# Redesigning a minibinder for a Selenomonas helix-turn-helix protein

The target is a DNA-binding helix-turn-helix protein from Selenomonas, and the sequence used here may be just one domain of it.

Target sequence: MLNIERGEGEVRETKKKTNLLVARVASGKTQRQVAQEAQINERVYQNYEYDENEPRIRTAIRIADALGVKDVRSLWGGNPVRA

Starting design, a 79-residue minibinder: MSKKEAEELLEDFIEFVEELAKKSKSKELRDFFNKVLKNNVKKLKKLLEKGMLEDFVETLEEVRQDIKLIVESAEEEEQ

Here is the predicted structure of the unmutated complex.
Amino acid sequence: MLNIERGEGEVRETKKKTNLLVARVASGKTQRQVAQEAQINERVYQNYEYDENEPRIRTAIRIADALGVKDVRSLWGGNPVRA
Amino acid sequence: MSKKEAEELLEDFIEFVEELAKKSKSKELRDFFNKVLKNNVKKLKKLLEKGMLEDFVETLEEVRQDIKLIVESAEEEEQ
Repeated sequence: MLNIERGEGEVRETKKKTNLLVARVASGKTQRQVAQEAQINERVYQNYEYDENEPRIRTAIRIADALGVKDVRSLWGGNPVRA
Repeated sequence: MSKKEAEELLEDFIEFVEELAKKSKSKELRDFFNKVLKNNVKKLKKLLEKGMLEDFVETLEEVRQDIKLIVESAEEEEQ
């Protein structure tokens, strides 16, 4: 990833809050732990948590199971986070 | 670092999250911070019991930064 010279431009270091991030932190699990339980690479999981990619449906279900979340719509979907 | 120093950091973390919960106006945020206290403190105490002090510090620093991001984003949404 190269610097984008628009006055903000050296790094994409500001991470947005995602529903996934909130749920993981509430669960007390680390990114590594969730990735391990969901059977994916930690870096791949991080991309999901920072909204840089979306998991396929079966992976999303495994992540939800790792977090104790019953409804994947609370993590991904068309609806805003409801809490 | 010593185990006693790590216990002090854990106490500081607990106070940090408890203060955030106390200041939170919404039940949703208070419920979130209470889950953070329950689950993250349990994990951090387990690391201390195992003597895994480097993992303890790394985990604590990561969760503090995660909480700050969540709080900052929530404040922006309330504007």

The site centers on a target helix bearing Leu21, Val22, Arg24, Val25 and Ala26, flanked by a loop with Lys15 and Lys17 and by another helix with Gln33. The binder meets it with its second and third helices. All structures and outcomes here are computed predictions, with nothing measured in the lab. Each variant is built on, and compared with, the best design so far, called the working design.

1. What does K35Q/V36M/I70F do across the binder's second and third helices? It brings a large predicted loss. In the starting design, Lys35 rests against the target's Ala26, Val36 against Val25, and Ile70 against Lys17, Leu21, Val22 and Val25. The variant has no reliable modelled position on the target. Larger side chains at 36 and 70 may crowd this patch, but the three changes cannot be judged separately.

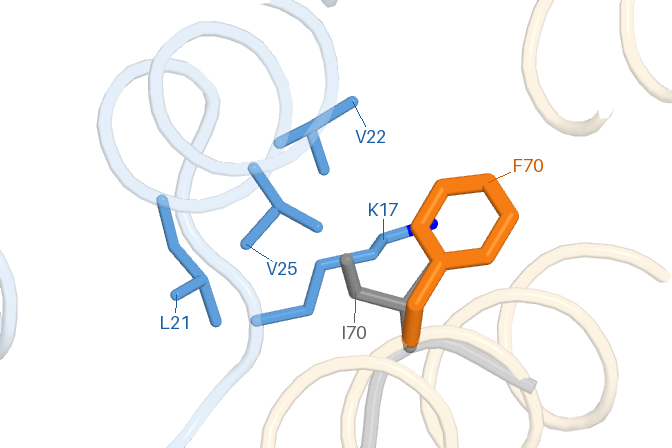
I70F, overlaid on the earlier design's pose near target Lys17, Leu21, Val22 and Val25, with the old side chain gray, the new one orange and target residues blue. In every panel, a dashed line is a polar contact in that particular model; the discussion ignores those that don't recur across predictions.

2. How does the charge reversal E28R fare on the second helix? Predicted binding is about the same. The binder's Glu28 has no lasting contact with the target, while arginine reaches the target's Arg82. That puts two positive charges close together, so repulsion may offset the added packing. Glu28 stays.

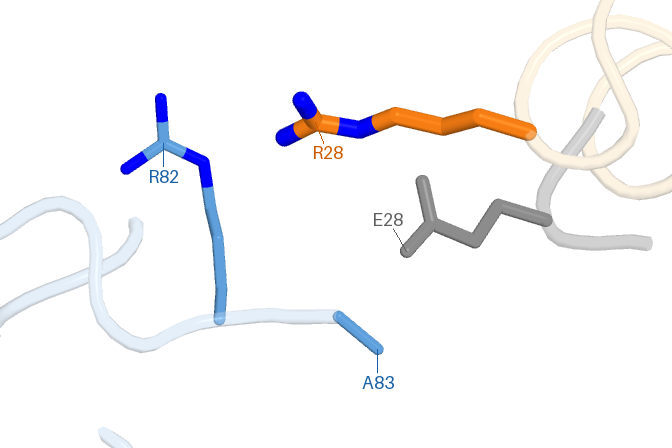
E28R beside target Arg82 and Ala83.

3. What about L69R, on the third helix? The modelled interface holds roughly level. The binder's Leu69 lies against the target's Lys15 and Leu21, and arginine keeps only Leu21, plausibly through the hydrocarbon part of its side chain. Elsewhere, the binder's Lys43 gains a hydrogen bond to the backbone of target Gly28. With no net benefit, the change is left behind.

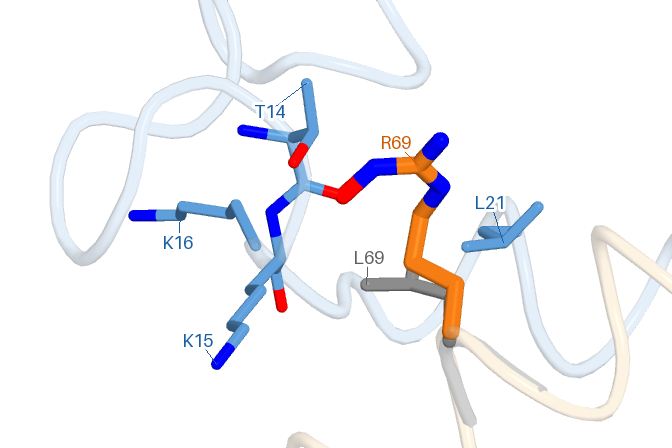
L69R with target Thr14, Lys15, Lys16 and Leu21.

4. Does shortening a side chain with E28D matter? The predicted effect is neutral. Aspartate keeps the negative charge and, like glutamate, makes no steady contact with the target. The working design is still the starting sequence.

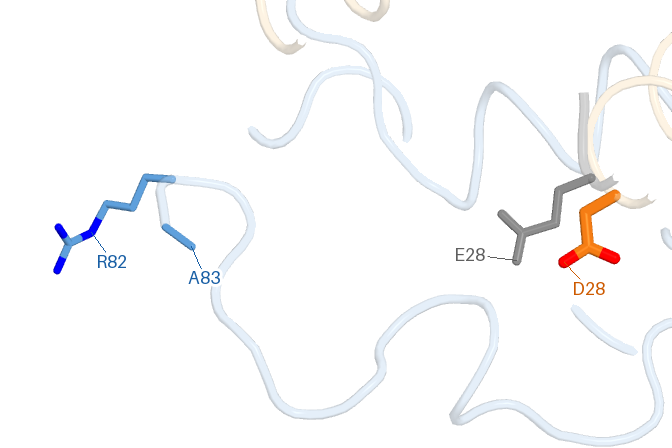
E28D near target Arg82 and Ala83.

5. What happens with V36R, on the second helix? The variant is expected to be a much weaker binder. The binder's Val36 sits against the target's Val25, a pairing of small hydrophobic side chains, and with arginine no dependable pose emerges. A long, charged residue is probably hard to accommodate there, especially with the target's Arg24 nearby.

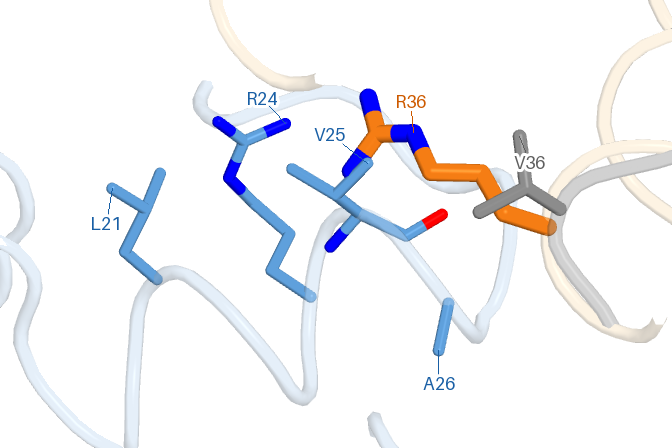
V36R, superimposed on the earlier design's pose, with target Leu21, Arg24, Val25 and Ala26.

6. And V36W, at the same position? The modelled interface deteriorates sharply. Tryptophan is uncharged and largely hydrophobic, yet it too leaves the binder without a convincing placement. Taken with the arginine result, this suggests that space opposite the target's Val25 is tight. Val36 stays.

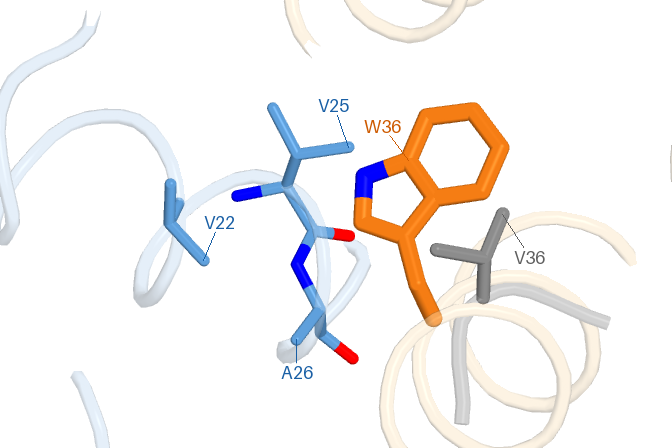
V36W, laid over the earlier design's pose, with target Val22, Val25 and Ala26.

7. What comes of D66L, on the third helix? This variant is predicted to bind far more weakly. The binder's Asp66 forms a salt bridge with the target's Arg24 and also touches Leu21 and Val25. Leucine might suit those hydrophobic neighbors, but it offers arginine no polar partner, which may be why the complex no longer settles into a clear arrangement. Asp66 is retained.

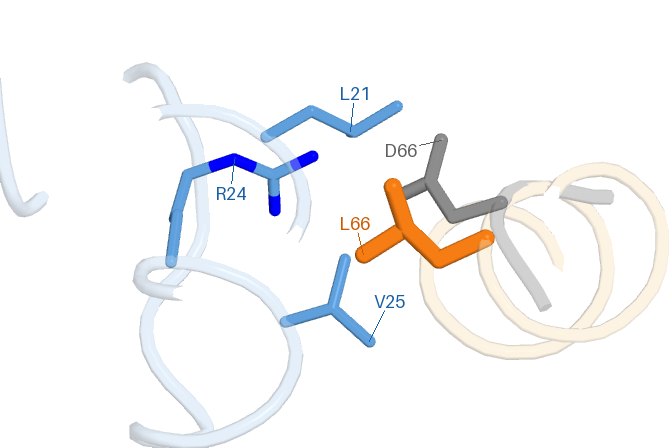
D66L, placed on the earlier design's pose, with target Leu21, Arg24 and Val25.

8. How does the neighboring change I67R turn out? The predicted effect is strongly negative, and it is discarded. The binder's Ile67 only grazes the target's Val25, so its contacts do not explain why the arginine variant lacks a trustworthy pose. One possibility is that isoleucine helps hold the binder's own helices together.

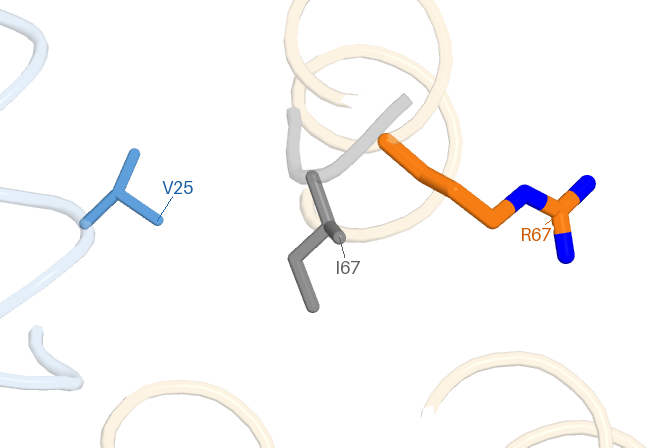
I67R next to target Val25.

9. What does D66Q do? Predicted binding hardly moves. Glutamine replaces the salt bridge to the target's Arg24 with a hydrogen bond, keeps Val25 and gives up Leu21. The binder's Lys43 gains a hydrogen bond to the target's Gly28 backbone, while its Val36 and Leu69 lose touch with target Val25 and Lys15, respectively. Set beside D66L, this suggests that position 66 needs a polar partner for Arg24, though not necessarily a charged one. The working design keeps aspartate.

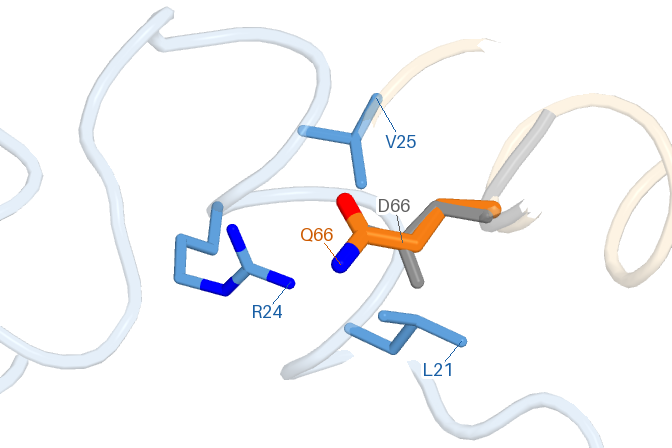
D66Q with target Leu21, Arg24 and Val25.

10. What is the effect of F32N/I70Q/E77M, spread over both helices? A large loss is predicted, and the set is dropped. The binder's Phe32 covers the target's Val22, Val25 and Ala26, Ile70 shares that patch, and Glu77 forms a salt bridge with target Lys17. The variant, which cannot be placed with confidence, turns two hydrophobic residues polar and removes the bridge's negative charge. Any of these could contribute.

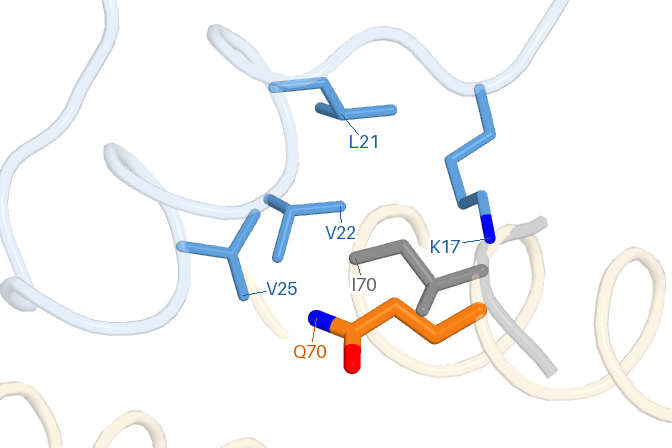
I70Q, overlaid on the earlier design's pose, with target Lys17, Leu21, Val22 and Val25.

11. How about N39L/I70V/E77R? It is expected to be a weaker binder, so the starting design stands. The binder's Asn39 hydrogen-bonds to the backbone of the target's Ala26 and touches Ser27, and a leucine side chain cannot make that bond. Valine offers less packing surface than Ile70, and Arg77 would bring a positive charge toward the target's Lys17. These are only candidate causes, since the changes come together and the pose is uncertain.

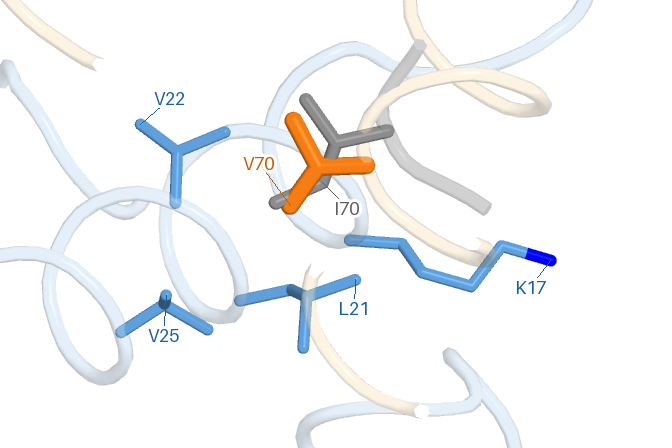
I70V with target Lys17, Leu21, Val22 and Val25.

12. What does K35I do on the second helix? It gives a predicted gain and joins the working design. Both lysine and isoleucine rest on the target's Ala26, but a compact hydrophobic side chain plausibly suits alanine's methyl group better than a flexible, charged one. On the third helix, the binder's Thr59 now meets target Thr30 and its Glu62 meets target Gln31, so the benefit may extend beyond the changed position.

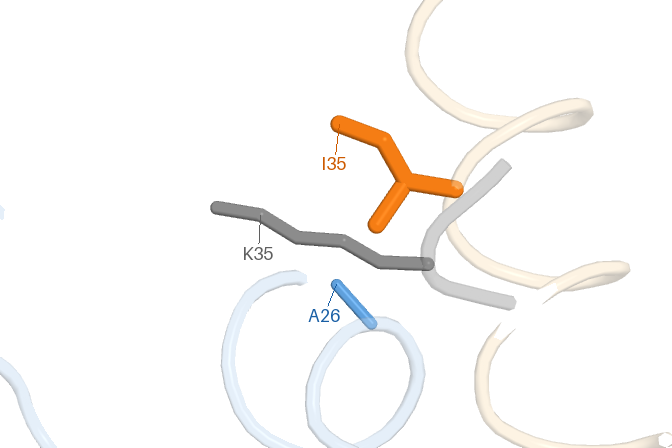
K35I beside target Ala26.

13. How does F32H, a swap of aromatic rings, compare? The modelled interface deteriorates. Histidine still touches the target's Val22 and Ala26, but loses the contact that phenylalanine makes with Val25. Its smaller, more polar ring seems a poorer cover for this hydrophobic surface, and Phe32 stays.

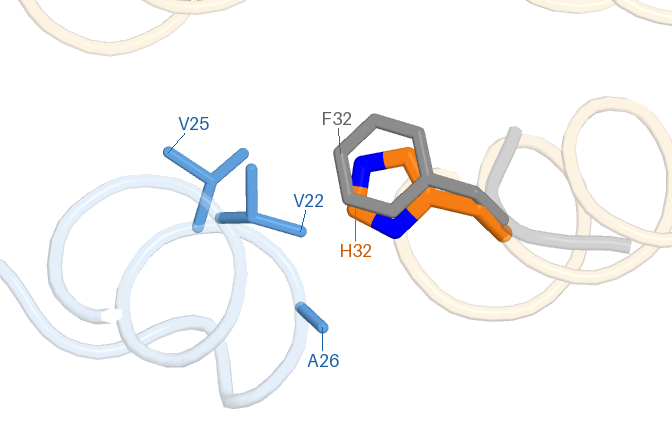
F32H with target Val22, Val25 and Ala26.

14. What follows from L69F, on the third helix? The variant is predicted to bind more tightly and becomes the working design. Phenylalanine keeps leucine's contacts with the target's Lys15 and Leu21 and extends to Lys16, Lys17 and Tyr50, although the binder's Asp66 slips away from Leu21. A broad ring can lie along the hydrocarbon stems of lysines, which may explain why it helps where arginine made no difference.

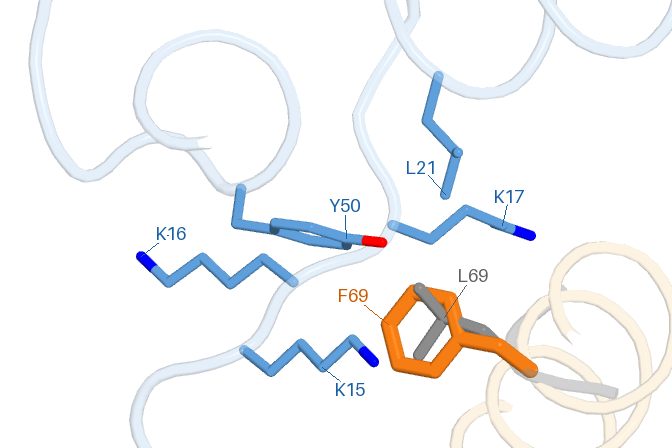
L69F among target Lys15, Lys16, Lys17, Leu21 and Tyr50.

15. Does L29M/K46R/Q65D shift anything? The prediction is essentially unchanged. Binder positions 29 and 46 on the second helix and 65 on the third have no persistent target contact before or after. The binder's Ile70 regains a contact with target Leu21 that had lapsed in the working design, but the set is not carried forward.

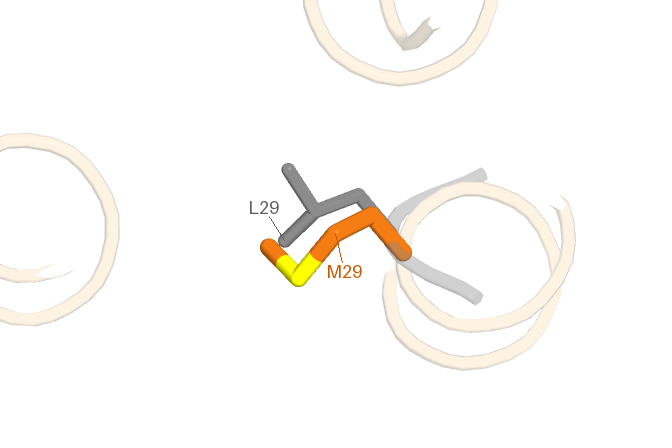
L29M, with no target residue close enough to be drawn.

16. What about F69M/I70M/E76Q, all on the third helix? The modelled interface deteriorates greatly, and the set is rejected. Met69 holds only the target's Leu21, giving up the ring's contacts with Lys15, Lys16, Lys17 and Tyr50. Met70 keeps Lys17 and Val25 and adds Leu21, while position 76 stays clear of the target. The binder's Glu77 also loses its salt bridge to Lys17. A loosened hold on the lysine loop is a reasonable reading, though no single change can be blamed.

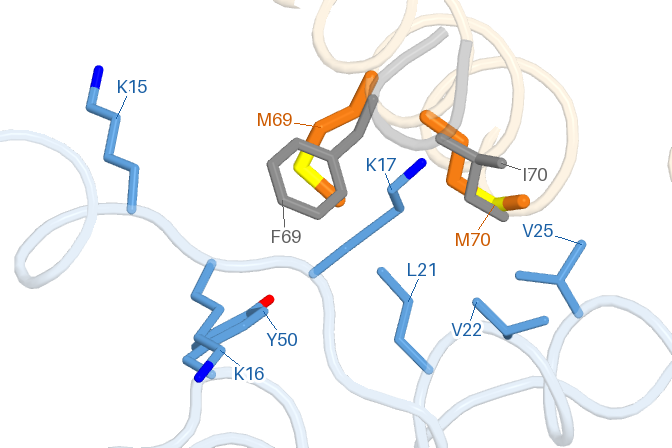
F69M and I70M with target Lys15, Lys16, Lys17, Leu21, Val22, Val25 and Tyr50.

17. How does E28G/E61L/A74H fare across the two helices? The predicted effect is positive, and all three changes enter the working design. Gly28 just brushes the target's Arg82, where glutamate had no stable contact. Position 61 remains off the interface, and His74 keeps alanine's faint touch on target Lys17 while adding one on Ala83. Such light contacts do not explain the gain, and it cannot be assigned to any one change.

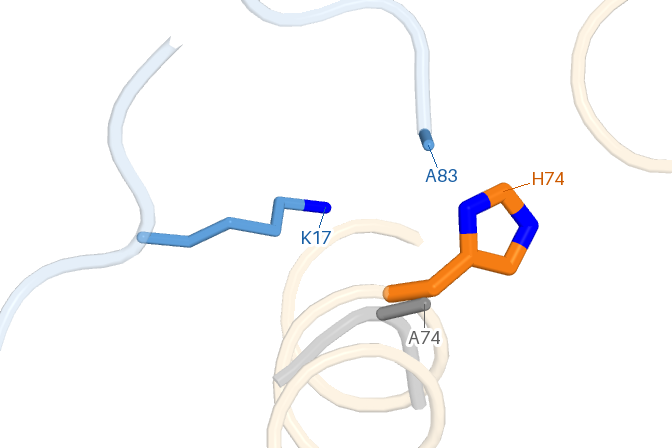
A74H near target Lys17 and Ala83.

18. What does V36P do within the second helix? It produces a large predicted loss, so valine remains. The binder's Val36 still rests on the target's Val25 in the working design, whereas the proline variant has no well-defined pose. Proline is small, but it lacks the backbone hydrogen that a helix relies on and probably distorts this part of the binding face.

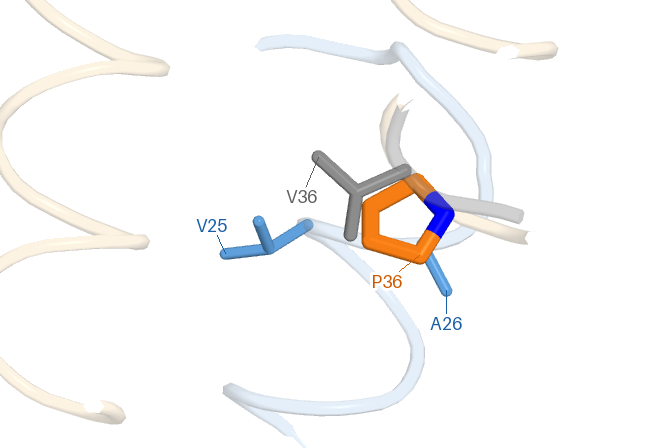
V36P, superimposed on the earlier design's pose, with target Val25 and Ala26.

19. What happens with E62M, on the third helix? The variant is predicted to bind more weakly and is set aside. The binder's Glu62 forms a salt bridge with the target's Arg24, hydrogen-bonds to the Gln31 backbone and lies against Thr30 and Gln31. Methionine keeps none of this, suggesting that the carboxylate anchors the region. The binder's Asp55 also loses its salt bridge to target Arg32, and its Phe32 leaves target Val25, although Ile70 picks up target Val22.

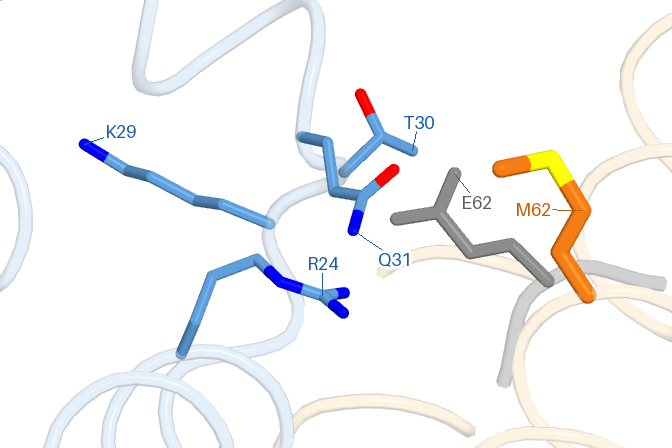
E62M with target Arg24, Lys29, Thr30 and Gln31.

The best design overall is the one from variant 17, carrying E28G/K35I/E61L/L69F/A74H. It has a confidently modelled interface and is expected to be a much stronger binder than the starting design.

Final design: MSKKEAEELLEDFIEFVEELAKKSKSKGLRDFFNIVLKNNVKKLKKLLEKGMLEDFVETLLEVRQDIKFIVESHEEEEQ

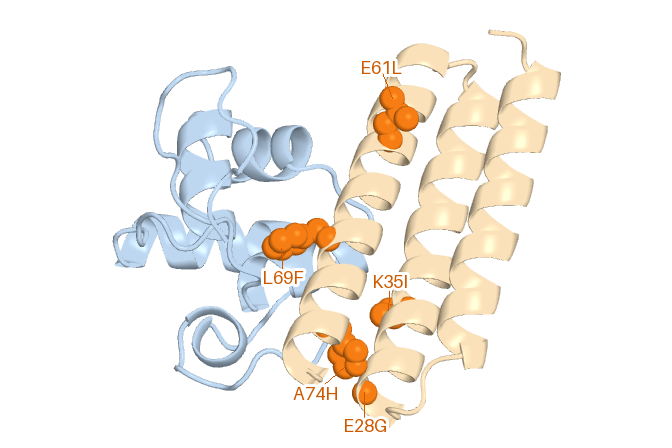
The whole final complex, with the target pale blue, the binder pale orange and the side chains that differ from the start as orange spheres.

So what does this target want from a binder? Over the target's Val22, Val25 and Ala26, the predictions favor well-fitted hydrophobic side chains: phenylalanine at binder position 32, isoleucine at 35 and a compact valine at 36. Ile70 also covers Val25, though it is only ever changed alongside other residues. At 69, they favor an aromatic ring spanning the target's Leu21 and its Lys15 to Lys17 loop.

Around that patch, the predictions favor polar partners for the target's Arg24, with glutamate at 62 and aspartate or glutamine at 66. The final model also pairs the binder's Asp55 and Glu58 with target Arg32, and Glu77 with target Lys17. Binder Asn39 and Asn40 hydrogen-bond to the target's backbone, and Lys43 to Gln33, though none of these supporting residues is tested alone.

The predictions argue against bulky residues or proline at 36, histidine at 32, arginine in place of Ile67, and hydrophobic replacements for the residues that engage the target's Arg24.